# Fitting a minibinder to a winged helix-turn-helix domain

A surface that mixes greasy side chains with acids and bases poses a chemical problem: a binder must cover the former without stranding the latter away from water or a partner. Here that surface belongs to a winged helix-turn-helix domain-containing protein from the Terrabacteria group, and the binder has 85 residues.

Target sequence: MLARIRVLTRRKGEVIIEKIEFGDLVLSLSTCELECNGKSIHLAYKEFEIMKLLMYHPKILTSKEELINSVWGNDREAIDNNVEAYISFLRKKLLFLKSKVTIKVIRKVGYHLEYSDA

Starting binder: DDEELEFLLRGMKSLLRELRSALPSGKLSTFEIQDFLEEMESYFDFFASNGSSSPDSAELLKRLRKYRRIFKRLLIRREREELLQ

All structures and binding changes here are computed, and none is confirmed by measurement. Each candidate modifies the baseline, the best design so far. Substituted residues are the binder's; the partners they touch are the target's.

## Phe7Asn

Problem: The starting binder has no reliable docking position, so the contacts of Phe7, in helix 1, are unknown. What does Phe7Asn do to predicted affinity?

Solution: It lowers it. Docking remains uncertain, leaving no contacts to explain why.

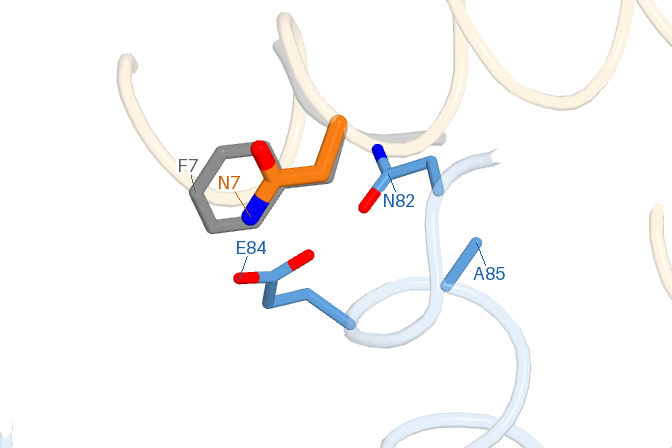
Phe7Asn near target Asn82, Glu84 and Ala85, with the old side chain gray, the new orange and target residues blue. These views use one predicted model apiece and draw its polar contacts as dashes; a bond that most other predictions lack is treated as absent in the text.

## Arg17Gln

Problem: Arg17, also in helix 1, has no established partner. Does Arg17Gln make the modelled association less stable?

Solution: Yes, it becomes less stable. A positive charge goes, but without trustworthy docking the cause is unclear.

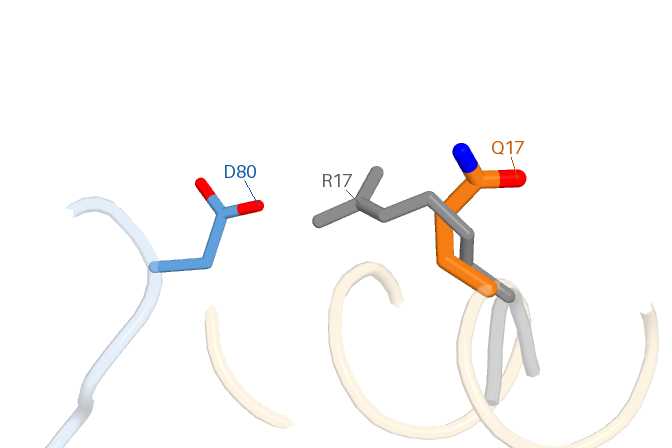
Arg17Gln with target Asp80.

## Leu8Val and Ser21Arg

Problem: Neither helix 1 residue has defined contacts yet. Do Leu8Val and Ser21Arg compromise predicted binding?

Solution: No, they improve it and become the baseline. The binder now docks convincingly, with Val8 against Phe89 and Arg21 lacking a steady partner. Compact, nonpolar valine plausibly suits that ring, though neither substitution is tested alone.

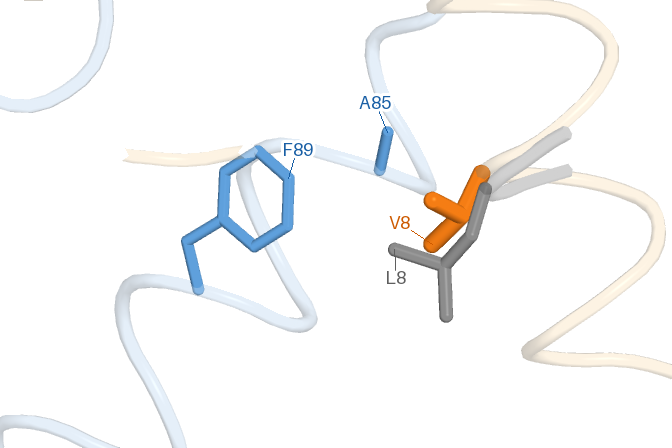
Leu8Val with target Ala85 and Phe89.

## Asp35Glu and Tyr43Lys

Problem: In helix 2, Asp35 rests against Tyr45, and Tyr43 against Phe89. How do Asp35Glu and Tyr43Lys change predicted binding?

Solution: They erode it severely, and docking becomes unreliable. Putting a charge where two rings met is a likely cost, but the longer acid may contribute.

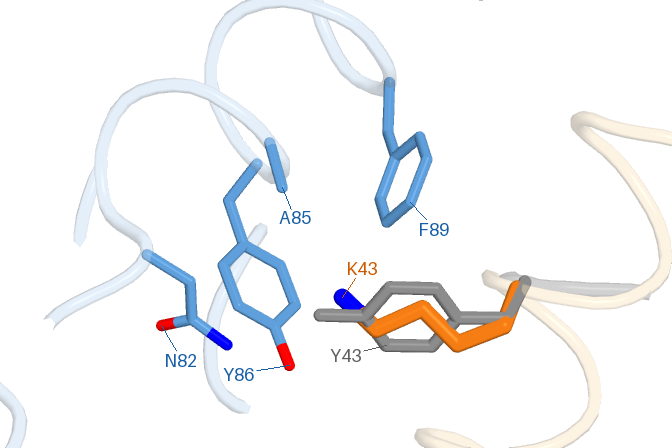
Tyr43Lys laid onto the earlier pose, with target Tyr86 and Phe89.

## Gly11Ala, Glu38Asn and Ser42Arg

Problem: Gly11 grazes Asn82, Glu38 lies against Ala44, and Ser42 hydrogen-bonds to Glu47 while touching Phe89. What do Gly11Ala, Glu38Asn and Ser42Arg do to predicted affinity?

Solution: They lower it sharply, leaving no dependable docking. Arginine might crowd the site or repel target Lys93, but blame cannot be assigned.

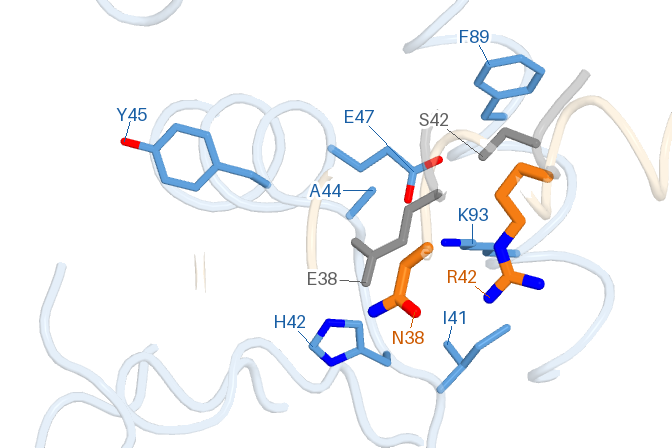
Ser42Arg and Glu38Asn with target Ala44, Glu47, Phe89 and Lys93.

## Glu38Asn and Glu39Pro

Problem: Glu38 touches Ala44, while Glu39 salt-bridges to Lys46 and hydrogen-bonds to Tyr86. Do Glu38Asn and Glu39Pro make the modelled association less stable?

Solution: Yes, far less stable, with no clear docking position. Proline can make neither polar bond and tends to break helices, making it the likelier culprit.

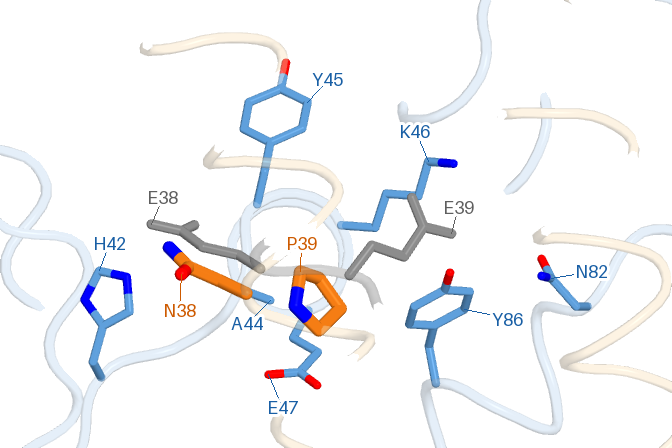
Glu39Pro and Glu38Asn laid onto the earlier pose, with target Ala44, Lys46 and Tyr86.

## Val8Gln

Problem: Val8 sits against Phe89. Does Val8Gln compromise predicted binding?

Solution: Yes, badly, and the model no longer places the binder reliably. A longer, polar side chain probably fits this greasy spot poorly.

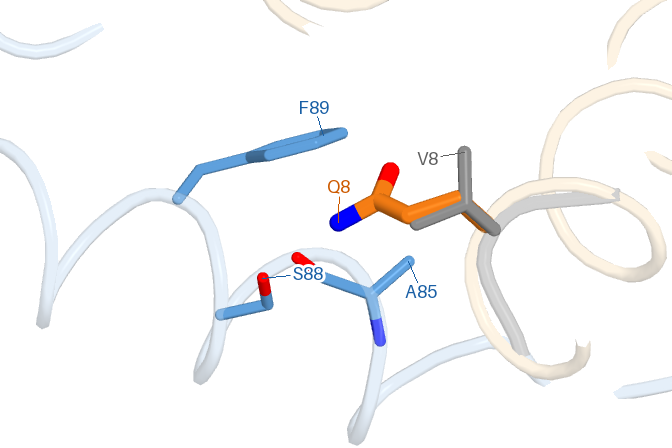
Val8Gln laid onto the earlier pose, with target Ala85, Ser88 and Phe89.

## Ser42Asp

Problem: Ser42 hydrogen-bonds to Glu47 and touches Phe89. How does Ser42Asp change predicted binding?

Solution: It boosts it greatly, giving a new baseline. Asp42 still touches Phe89 and salt-bridges to Lys93, which apparently outweighs repulsion from Glu47. Binder Phe31 and Asp35 gain contacts with Tyr45, and Glu38 with His42, although Glu39 loses its Lys46 bridge and Phe46 leaves Lys92.

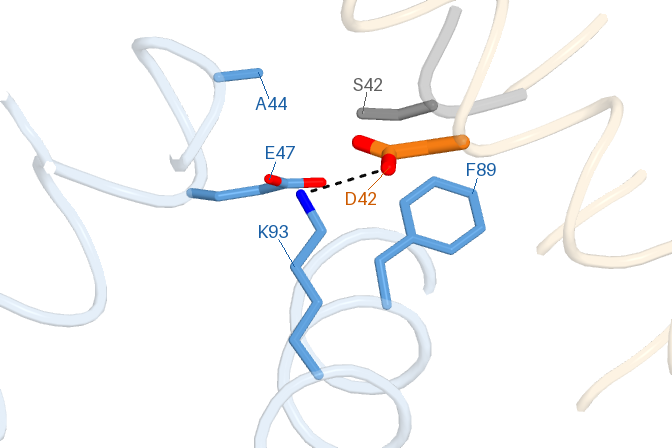
Ser42Asp with target Glu47, Phe89 and Lys93.

## Tyr43Phe

Problem: Tyr43 leans on Phe89. What does Tyr43Phe do to predicted affinity?

Solution: It lowers it sharply. Phe43 keeps that contact, but the binder shifts: Phe31 leaves Tyr45, Glu38 leaves Ala44, and Ser49 loses its hydrogen bond to Lys92. The contacts do not explain why removing a hydroxyl does this.

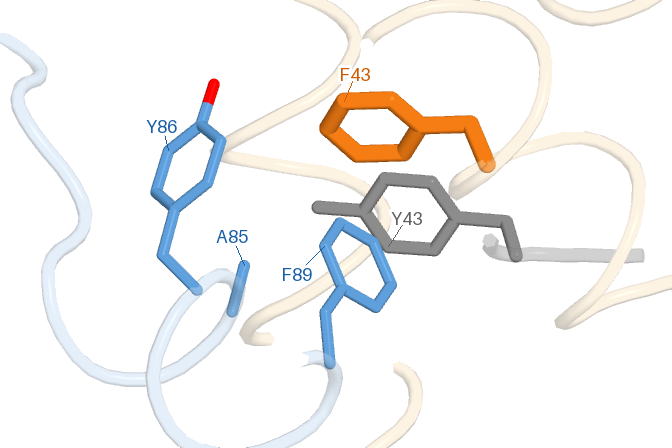
Tyr43Phe with target Ala85, Tyr86 and Phe89.

## Glu38Tyr, Tyr43Phe and Leu60Ala

Problem: Glu38 hydrogen-bonds to His42 and touches Ala44, Tyr43 meets Phe89, and Leu60, in helix 3, has no steady partner. Do Glu38Tyr, Tyr43Phe and Leu60Ala make the modelled association less stable?

Solution: No, it becomes more stable, and all three enter the baseline. Tyr38 lies against His42, Phe43 reaches Tyr86 as well as Phe89, and Ala60 stays unengaged. Binder Val8 gains Ala85 and Glu39 regains its Lys46 bridge, while Phe31 slips from Tyr45. Since Tyr43Phe alone fares poorly, its effect seems to depend on one or both companions.

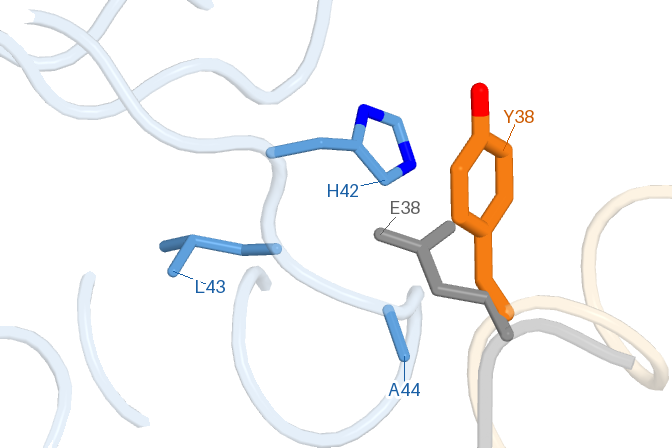
Glu38Tyr with target His42, Leu43 and Ala44.

## Arg10Gln and Gly11Glu

Problem: Arg10 and Gly11 brush Asn82, and Gly11 also skims Ala85. Do Arg10Gln and Gly11Glu compromise predicted binding?

Solution: Yes, severely. Gln10 has no steady partner, while Glu11 bonds to Lys46 and Tyr86. However, binder Glu4, Glu39 and Phe43 lose packing against Ser88, Lys46 and Tyr86, respectively. The new glutamate may displace better interactions.

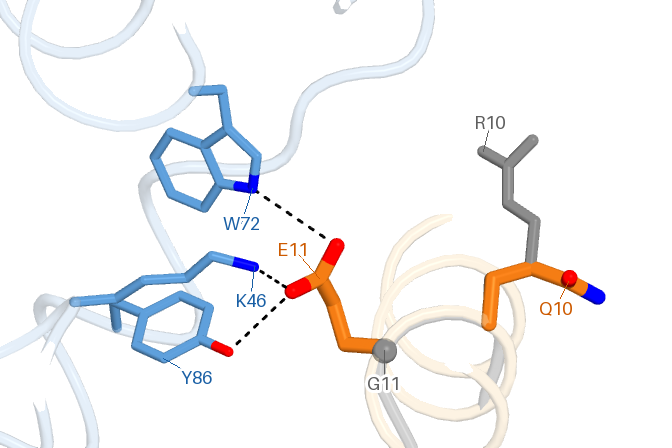
Gly11Glu and Arg10Gln with target Lys46, Trp72 and Tyr86, the old binder laid onto the new pose.

## Thr30Ala

Problem: Thr30, in helix 2, makes no lasting target contact. How does Thr30Ala change predicted binding?

Solution: It erodes it. Ala30 has no partner either, so the interface offers no explanation.

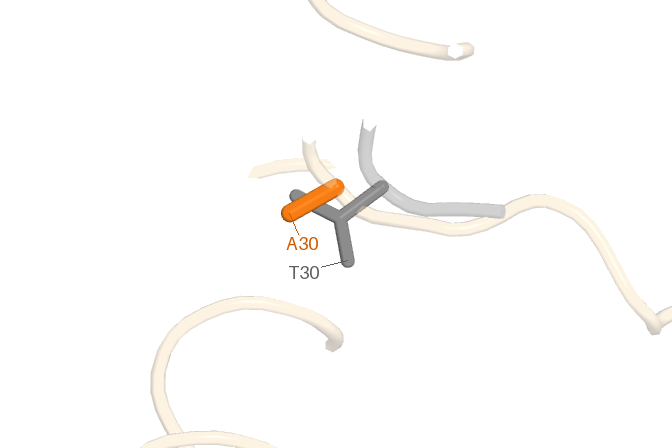
Thr30Ala, with no target residue close enough to draw.

## Phe43Trp

Problem: Phe43 nestles against Tyr86 and Phe89. What does Phe43Trp do to predicted affinity?

Solution: It lowers it greatly. Trp43 keeps Phe89 but trades Tyr86 for Ala85, while binder Val8 loses Ala85 and Glu4 loses Ser88. The larger ring probably crowds out helix 1.

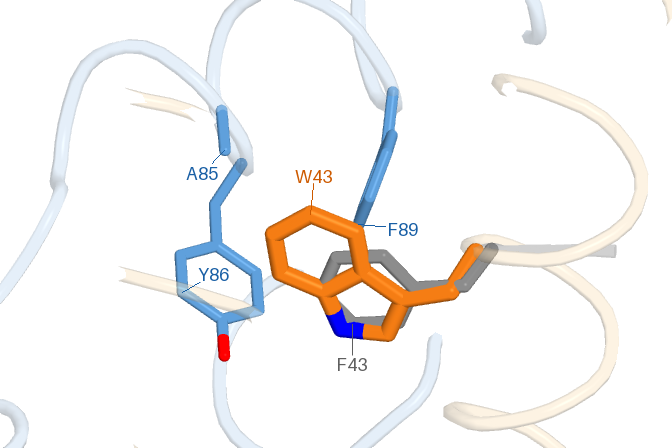
Phe43Trp with target Ala85, Tyr86 and Phe89.

## Phe7Asn, Ser25Glu and Phe31Ala

Problem: Phe7 touches Asn82 and Glu84, and its backbone hydrogen-bonds to Asn82. Ser25 has no steady partner, and Phe31 grazes Tyr45. Do Phe7Asn, Ser25Glu and Phe31Ala make the modelled association less stable?

Solution: Yes, far less stable, and docking becomes uncertain. Losing two rings could weaken the interface or the fold, but this candidate cannot separate the causes.

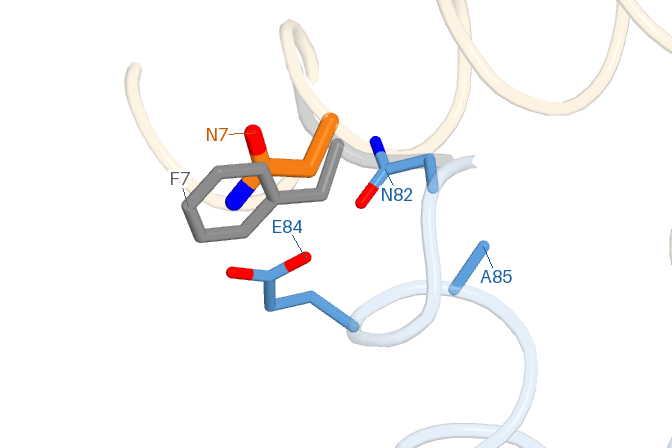
Phe7Asn laid onto the earlier pose, with target Asn82, Glu84 and Ala85.

## Phe7Asn alone

Problem: Phe7 still contacts Asn82 and Glu84. Does Phe7Asn alone compromise predicted binding?

Solution: No, it roughly matches the baseline, which stays. Asn7 keeps only Glu84. The ring seems dispensable here, unlike in the starting binder, so the previous loss probably involves Ser25Glu, Phe31Ala or the combination.

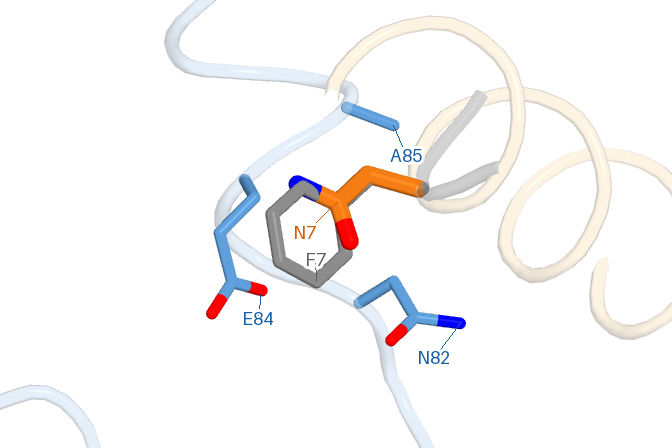
Phe7Asn with target Asn82, Glu84 and Ala85.

## Glu4Asp and Val8Ser

Problem: Glu4 hydrogen-bonds to Ser88, and Val8 fits against Ala85 and Phe89. How do Glu4Asp and Val8Ser change predicted binding?

Solution: They erode it severely. The binder shifts, Asp4 loses Ser88, and Ser8 only skims the surface, although binder Ser14 gains a hydrogen bond to Asn81. Shorter reach and weaker nonpolar packing may both matter.

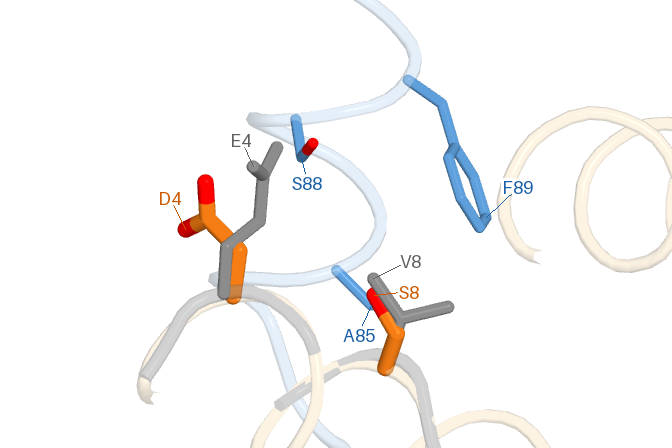
Val8Ser and Glu4Asp with target Ala85, Ser88 and Phe89.

## Arg17Leu and Asp42Asn

Problem: Arg17 salt-bridges to Asp80, and Asp42 to Lys93. What do Arg17Leu and Asp42Asn do to predicted affinity?

Solution: They lower it. Leu17 has no steady partner, and Asn42 keeps Phe89 but hydrogen-bonds to Glu47, as serine did. The lost bridges apparently outweigh new contacts from binder Glu3 to Arg107 and Phe46 to Lys92.

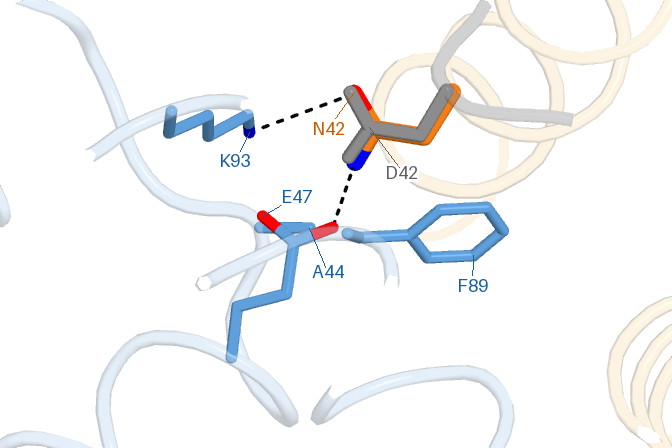
Asp42Asn with target Glu47, Phe89 and Lys93.

## Glu4Asp and Arg17Ser

Problem: Glu4 bonds to Ser88, and Arg17 to Asp80. Do Glu4Asp and Arg17Ser make the modelled association less stable?

Solution: Yes, much less stable. Both bonds vanish, the binder moves, and Val8 leaves Phe89. The long side chains probably hold helix 1 in place, though their separate shares are unknown.

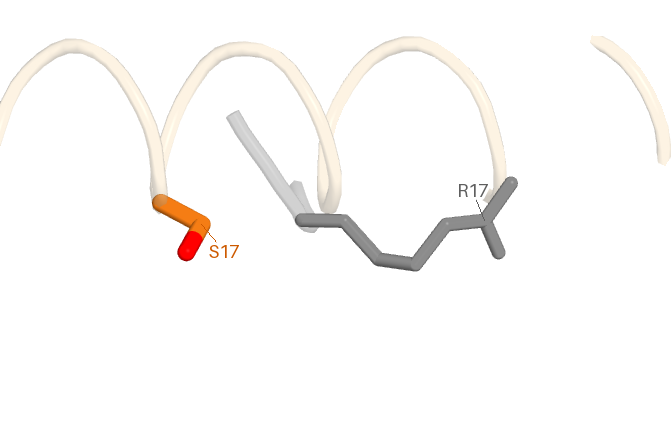
Arg17Ser, the old binder laid onto the new pose, with no target residue close enough to draw.

## What this target wants

The best design carries Leu8Val, Ser21Arg, Glu38Tyr, Ser42Asp, Tyr43Phe and Leu60Ala. It docks with confidence and is predicted to bind far better than the start.

Final binder: DDEELEFVLRGMKSLLRELRRALPSGKLSTFEIQDFLYEMEDFFDFFASNGSSSPDSAEALKRLRKYRRIFKRLLIRREREELLQ

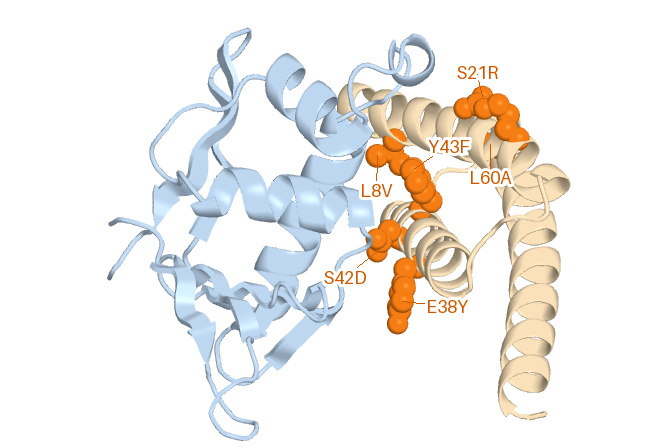
The final complex, with the target pale blue, the binder pale orange and side chains that differ from the start as orange spheres.

The predictions favor a nonpolar center over target Ala85, Tyr86 and Phe89, supplied by compact Val8 and aromatic Phe43 and Phe46. Phenylalanine at binder position 43 is favored only alongside the substitutions that accompanied it.

Around that center, they favor complementary charges: binder Asp42 facing Lys93, the clearest single gain, Glu18 and Glu39 facing Lys46, and Arg17 facing Asp80. At the edges, binder Glu4, Asp35 and Ser49 hydrogen-bond to Ser88, the Tyr45 backbone and Lys92, respectively, while Tyr38 covers His42.

The predictions disfavor polar residues at binder position 8 and tryptophan at 43. Less certainly, since these come in combinations, they disfavor lysine at 43, proline at 39, anything larger than glycine at 11, and side chains that shorten the reach of Glu4 or remove the charges of Arg17 and Asp42.